# A helical minibinder against an Actinomycetes acyltransferase

A lysine stood out at the edge of this site on an Actinomycetes acyltransferase, its charged tip beside a largely hydrophobic stretch of helices and loops. All structures here were computed, and each outcome reflects a predicted shift in binding rather than a measurement.

Target sequence: MNILVRFARSKYSAVEMIMLRLAGFAPVHAIRIGALRAFGARIDSDAVVYHGFQVRNARKLRIGARTSVGDGAILDARGGLTLGEDVNISTQVMVWTAQHDWKSADFTYVENSVSIGDRAWIGPRAVLLPGAVIGEGAVIAAGSIVRGTIPPYTLVGGVPAKFISKRPQDLHYHLPTPKGKTWWW

Starting binder: DNMEENDKEARAIYRETIAFLEIFLSGAQKEYKKTSDGAVKAHLALVIKVIKILIASTENELSKV

Modelled complex:
């Protein structure tokens, strides 16, 4: 890609990041959701995105119904990021879908999508690395670093995350959606 | 040869960015006038100022192409 075109695209990306960062501090949830949708995010009904988020390449971000994204989360969708329904993304979770190849002599840029299945629960300050596939109903313990595929209905934790326990498969809940004026949520 | 095509593509991206920002500016100004909530009004005032800066900065980059 030509360097002039690359700079122009970089400018657009910077504008997007700044605008979505400002929207993240809006005291009204509707402004936060509206800004994300304006930059191309596909956000289903009753999803909640709390304050202070960072989003990259919103056009490749999909958020399923009733999914909750905790405050201060980083959602890097450059490689594609799909959150299912009733997913709980806890405070300050980081999802990365792009990185550089540490083995490359040229520091090659790479992208790999991340998908998070329905009713997965991602604990506070967990980090999901490019290419992660989080199975339906999986639970990621707080502070864990996840790469690769996590089976459905499985609790994992640690750095790197490893199996801890199974989760009941007969989950019956839908995440609640706050109503009215949600200033900091 | 391809220099004109690259310049055209870069200008198009900058113009699209400015057009997008102008839509956001118009929307933010409308909401600013509409809202009676002081905190929302203060936030929108900041957003409006930042959008104007981003438009000017992007126009400057466009002028170099």
């Amino acid at each position: 890609m030509n360097i002039l075109v690359r700079f122009a695209r970089s400018k657009y990306s910077a504008v997007e990041m700044i605008m979505l960062r400002l929207a993240g501090f809006a005291p009204v949830h509707a402004i936060r959701i509206g800004a994300l949708r304006a930059f191309g995010a596909r956000i289903d009904s009753d999803a909640v995105v709390y304050h202070g988020f960072q989003v990259r390449n919103a056009r490749k971000l999909r958020i399923g119904a009733r999914t909750s994204v905790g405050d201060g989360a980083i959602l890097d969708a450059r490689g594609g990021l799909t959150l299912g329904e009733d997913v709980n993304i806890s405070t300050q979770v980081m999802v990365w879908t792009a990185q550089h190849d540490w083995k490359s002599a040229d520091f090659t840029y790479v992208e790999n999508s991340v998908s998070i299945g329905d009713r997965a629960w991602i604990g506070p300050r967990a980090v999901l690395l490019p290419g992660a596939v989080i199975g339906e109903g999986a639970v990621i313990a707080a502070g864990s670093i996840v790469r690769g595929t996590i089976p459905p209905y499985t609790l994992v934790g640690g750095v790197p995350a490893k199996f801890i326990s199974k989760r009941p498969q007969d989950l019956h809940y839908h995440l609640p959606t706050p109503k009215g004026k949600t200033w900091w949520w | 040869d391809n220099m004109e095509e690259n310049d055209k593509e870069a200008r198009a991206i900058y113009r699209e960015t400015i057009a997008f920002l102008e839509i956001f500016l118009s929307g933010a100004q409308k909401e600013y006038k509409k809202t009676s909530d002081g905190a929302v009004k203060a936030h929108l005032a900041l957003v409006i100022k930042v959008i104007k800066i981003l438009i000017a900065s992007t126009e400057n980059e466009l002028s170099k192409v």

That lysine, target K11, touched both helices of the starting binder, through Y14 on helix 1 and S57 and T58 on helix 2. Helix 1 ran across the target from N2 and L4 to A38 and F39, while helix 2 covered target I18, M19, L22 and the loop around P27. Each design was compared with the parent sequence, meaning the best one up to that point.

## A10R

A10R, in binder helix 1, ranked far lower than the parent sequence and was dropped. The alanine had rested against target L4, whereas the arginine design could not be placed reliably on the target. A long, charged side chain probably did not fit a hydrophobic spot that suited a methyl group.

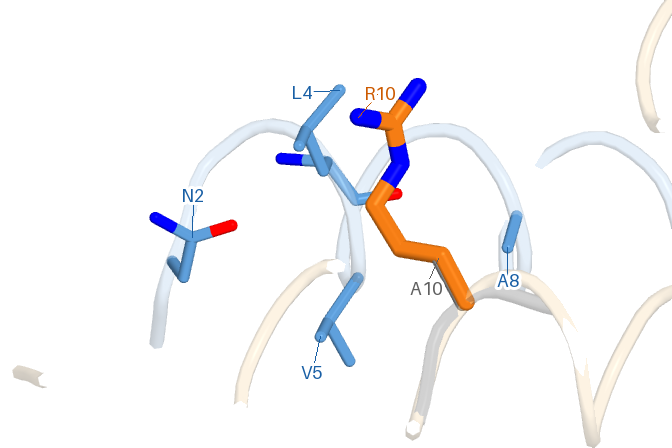
A10R laid onto the earlier design's pose, with the old side chain in gray, the new one in orange and target N2, L4, V5 and A8 in blue. The close-ups each come from a single predicted structure, whose polar contacts are dashed; the text follows the consensus of the predictions, so the two can differ.

## Y14L

The helix 1 mutation Y14L left the ranking about the same. Leucine met target A8 and K11 just as tyrosine had, and binder A10 added a contact with target V5. Neither the ring nor its hydroxyl seemed essential here, but the parent sequence kept Y14.

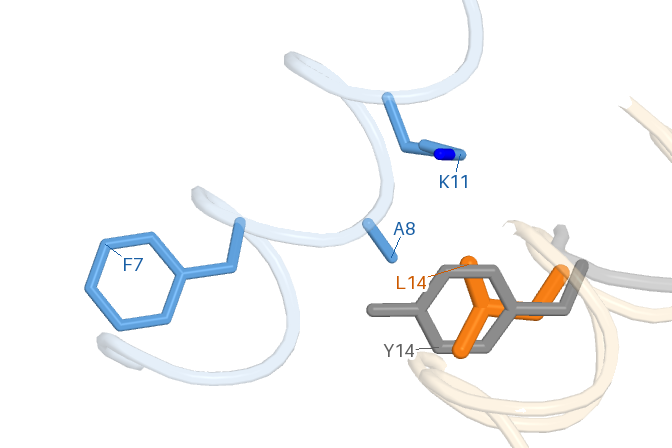
Binder Y14L beside target F7, A8 and K11.

## A39I

With A39I in helix 2, the design ranked lower, so alanine stayed. A39 had only grazed target P27, while isoleucine lay against target W184. That added contact did not explain the drop, although a β-branched residue may have suited the helix less well than alanine.

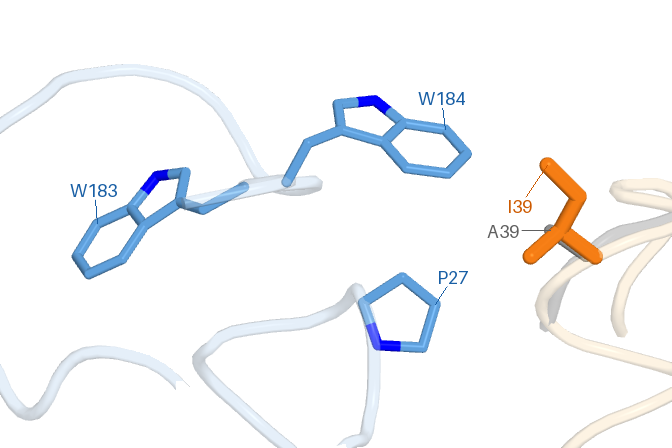
Binder A39I with target P27, W183 and W184.

## Y14F, D37H and V40A

Together, Y14F, D37H and V40A ranked about level with the parent sequence, and none was retained. F14 kept target A8 and K11 and added F7, while binder E61 and V65 picked up target F7 and L4, respectively. Binder loop position 37 made no lasting contact as either residue. On helix 2, V40 had brushed target P27, V28 and I31, and alanine brushed only the first two. The mutations may each have been neutral or may have offset one another.

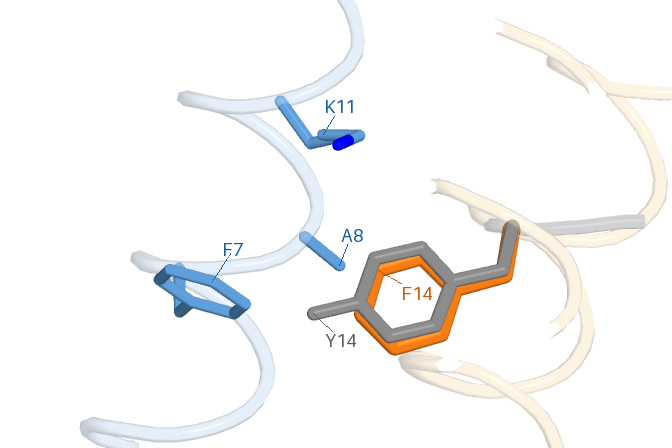
Binder Y14F near target F7, A8 and K11.

## L54Y

L54Y, on helix 2, ranked lower and was set aside. Leucine had nestled among target V15, I18 and M19, and with tyrosine the binder's position became uncertain. This nonpolar patch likely had too little room for a rigid ring tipped with a hydroxyl.

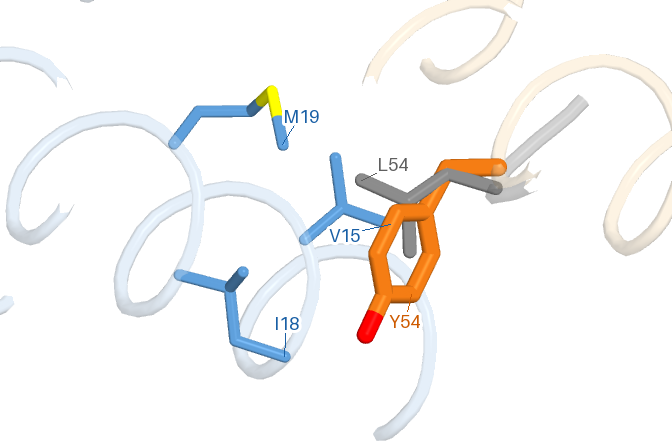
Binder L54Y with target V15, I18 and M19.

## F20I

The design carrying F20I in helix 1 ranked higher and became the parent sequence. Isoleucine touched target Y12 and F39, as phenylalanine had. The gains appeared elsewhere, with binder E16 reaching target Y12, binder F24 reaching target A35, and binder H43 reaching target F25. A smaller hydrophobic side chain may have let both helices settle closer.

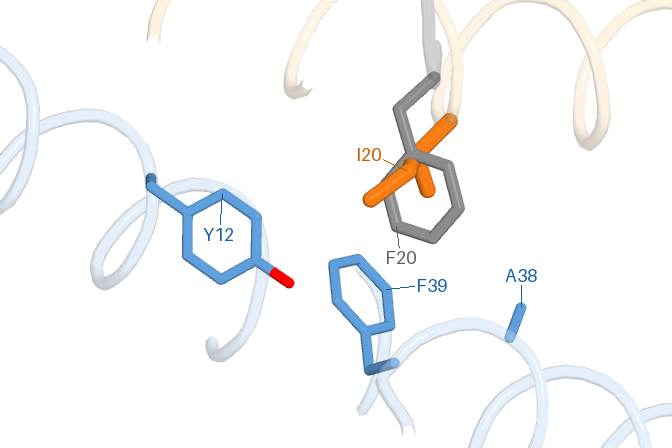
Binder F20I among target Y12, A38 and F39.

## I13E

I13E, in helix 1, sent the ranking far lower, and isoleucine was kept. It had lain against target A8 and R9, but the glutamate design gave no dependable model of the complex. Although an acid could in principle pair with R9, the result suggested that nonpolar packing on the alanine and the arginine's carbon chain mattered more.

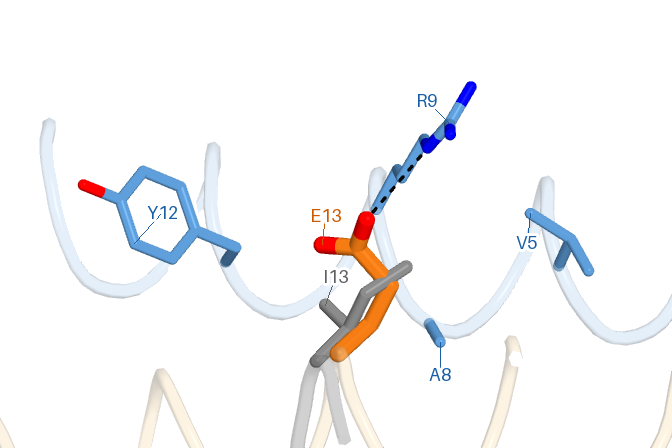
Binder I13E with target V5, A8, R9 and Y12.

## V40L

On helix 2, V40L ranked higher and was carried forward. In the parent sequence valine contacted target P27, and leucine extended that contact to V28. Its longer reach probably covered this hydrophobic loop better, whereas the alanine tried earlier had only skimmed it.

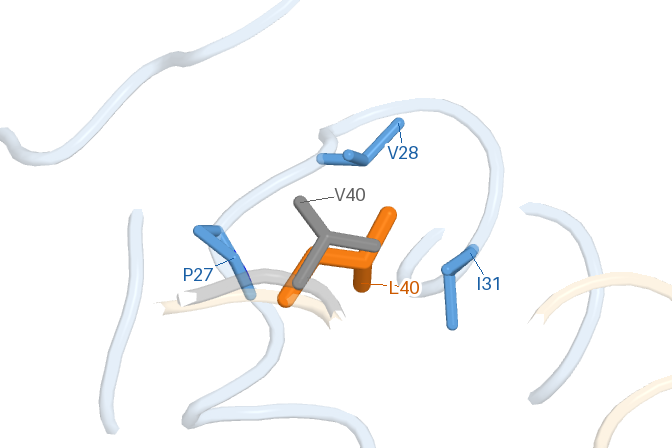
Binder V40L beside target P27, V28 and I31.

## Y14W

Y14W placed the design lower than the parent sequence and was not kept. Tyrosine had touched target A8 and K11; tryptophan held A8 and gained L4 and F7, but left K11. Binder A10 and V65 also gained target V5 and L4, respectively. Since the tolerated leucine and phenylalanine both stayed on K11, losing that contact or accommodating the bulky indole may have outweighed the extra packing.

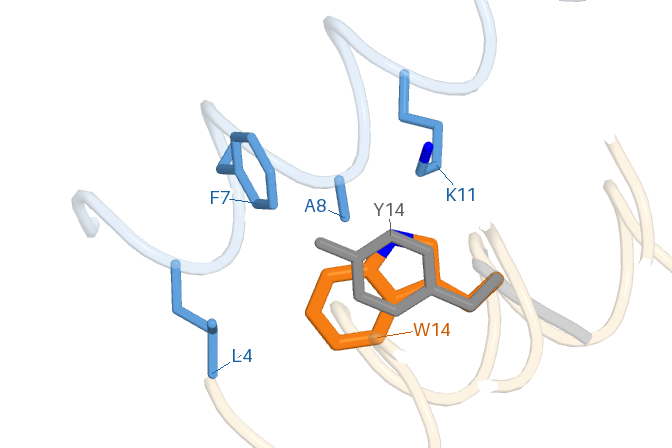
Binder Y14W with target L4, F7, A8 and K11.

## E16D

The ranking was essentially unchanged by E16D in helix 1, and glutamate remained. E16 had leaned on target Y12 and formed a salt bridge with target R59. The shorter aspartate held neither, and binder I20 also lost target Y12. These contacts apparently contributed little to predicted binding.

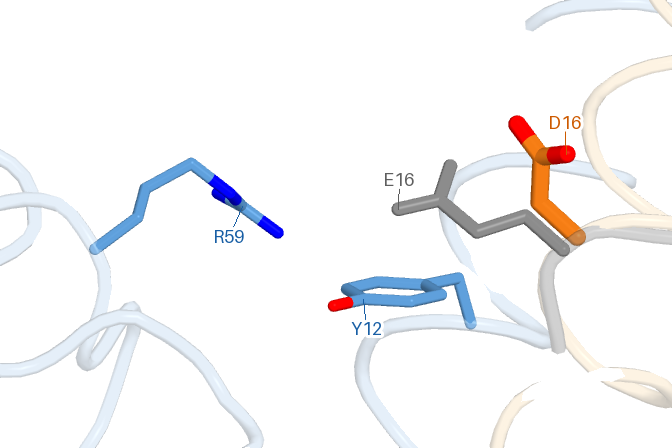
Binder E16D with target Y12 and R59.

## E61D

E61D, near the end of helix 2, ranked higher and joined the parent sequence. Glutamate had made only glancing contact with target F7, while aspartate formed a salt bridge with target K11. Binder A10 also gained target V5. The charge was unchanged, so the benefit probably came from a shorter side chain presenting its carboxylate where the lysine could reach it.

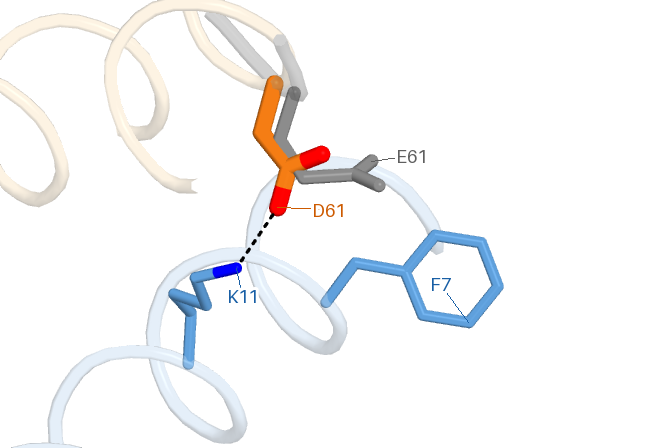
Binder E61D near target F7 and K11.

## D1S, E16K and H43Y

The combination of D1S, E16K and H43Y ranked higher, and all three were adopted. Binder position 1, at the chain's tip, had no persistent target contact before or after, and K16 lay against target Y12 as glutamate had. On helix 2, Y43 preserved histidine's hydrogen bond to the target L22 backbone and its contacts with F25, A26 and P27, while adding packing against L22 and I31. The larger ring was a plausible contributor, but no design separated it from the other two mutations.

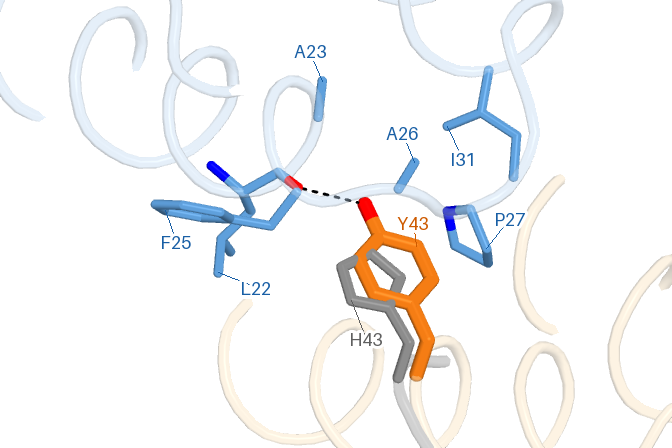
Binder H43Y among target L22, A23, F25, A26, P27 and I31.

## D7N

With D7N, early in helix 1, the design ranked about where the parent sequence did, so aspartate stayed. Both side chains scarcely reached target L4. The charge at this peripheral position seemed to matter little.

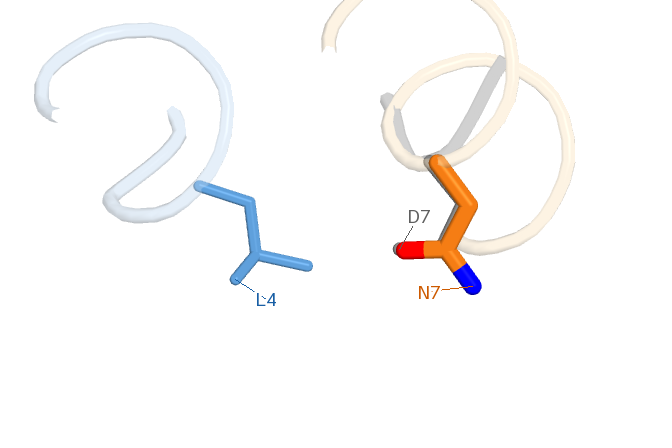
Binder D7N beside target L4.

## I51S

The helix 2 mutation I51S ranked higher and was retained. Isoleucine had pressed against target M19, which serine hardly touched, and binder L46 gained a contact with target L22. Removing bulk may have let the helix sit more comfortably, though the contacts did not fully explain the gain.

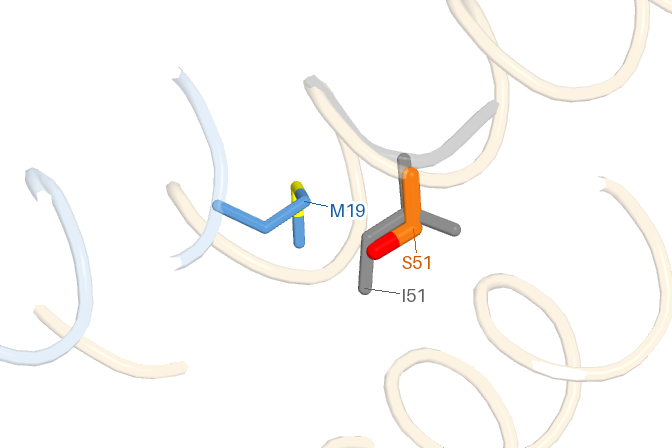
Binder I51S beside target M19.

## Y43R

Y43R, on helix 2, ranked lower, leaving tyrosine in place. Arginine hydrogen-bonded to the backbone of target F25 instead of L22, and traded the ring's packing on L22, F25, A26, P27 and I31 for a contact with target W184. Binder F24 also lost target A38, and binder L40 lost target V28. A flexible, charged chain apparently filled this hydrophobic corner less well than an aromatic ring.

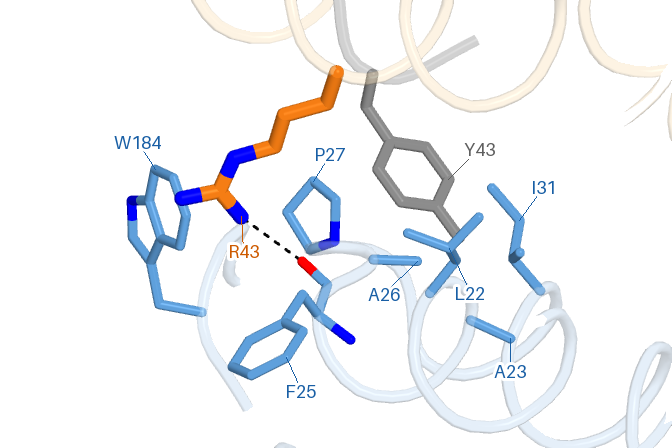
Binder Y43R with target L22, A23, F25, A26, P27, I31 and W184.

## D1S, E16K, F20I, V40L, H43Y, I51S and E61D together

The best design overall carried these seven mutations. It ranked far higher than the starting binder, and its interface was predicted with confidence.

Final binder: SNMEENDKEARAIYRKTIAILEIFLSGAQKEYKKTSDGALKAYLALVIKVSKILIASTENDLSKV

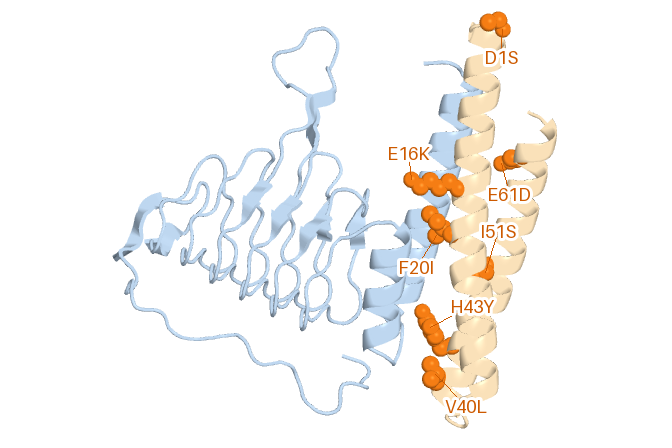
The whole final complex, with the target in pale blue, the binder in pale orange and the side chains that differ from the start as orange spheres.

## What the predictions favored

On binder helix 1, the predictions favored a nonpolar face of carefully sized residues: a small alanine at 10 against target L4 and V5, isoleucine at 13 against A8 and R9, and isoleucine over phenylalanine at 20 against Y12, A38 and F39. Position 14 accepted tyrosine, leucine or, in a combined design, phenylalanine. Binder T17, L21 and F24 continued this face but were never varied.

On helix 2, they favored leucine at 40 on target P27 and V28, an aromatic residue at 43 that hydrogen-bonded to the target L22 backbone, and leucine at 54 on target V15, I18 and M19. Alanine at 39 and serine at 51 both outranked isoleucine. Aspartate at 61 paired with target K11, alongside the hydrogen bond from binder S57, while positions 7 and 16 tolerated conservative polar changes.

The mutations to avoid, for predicted binding, were those placing charge in the packed face (A10R, I13E and Y43R) and those adding bulk at binder positions 14, 39 and 54.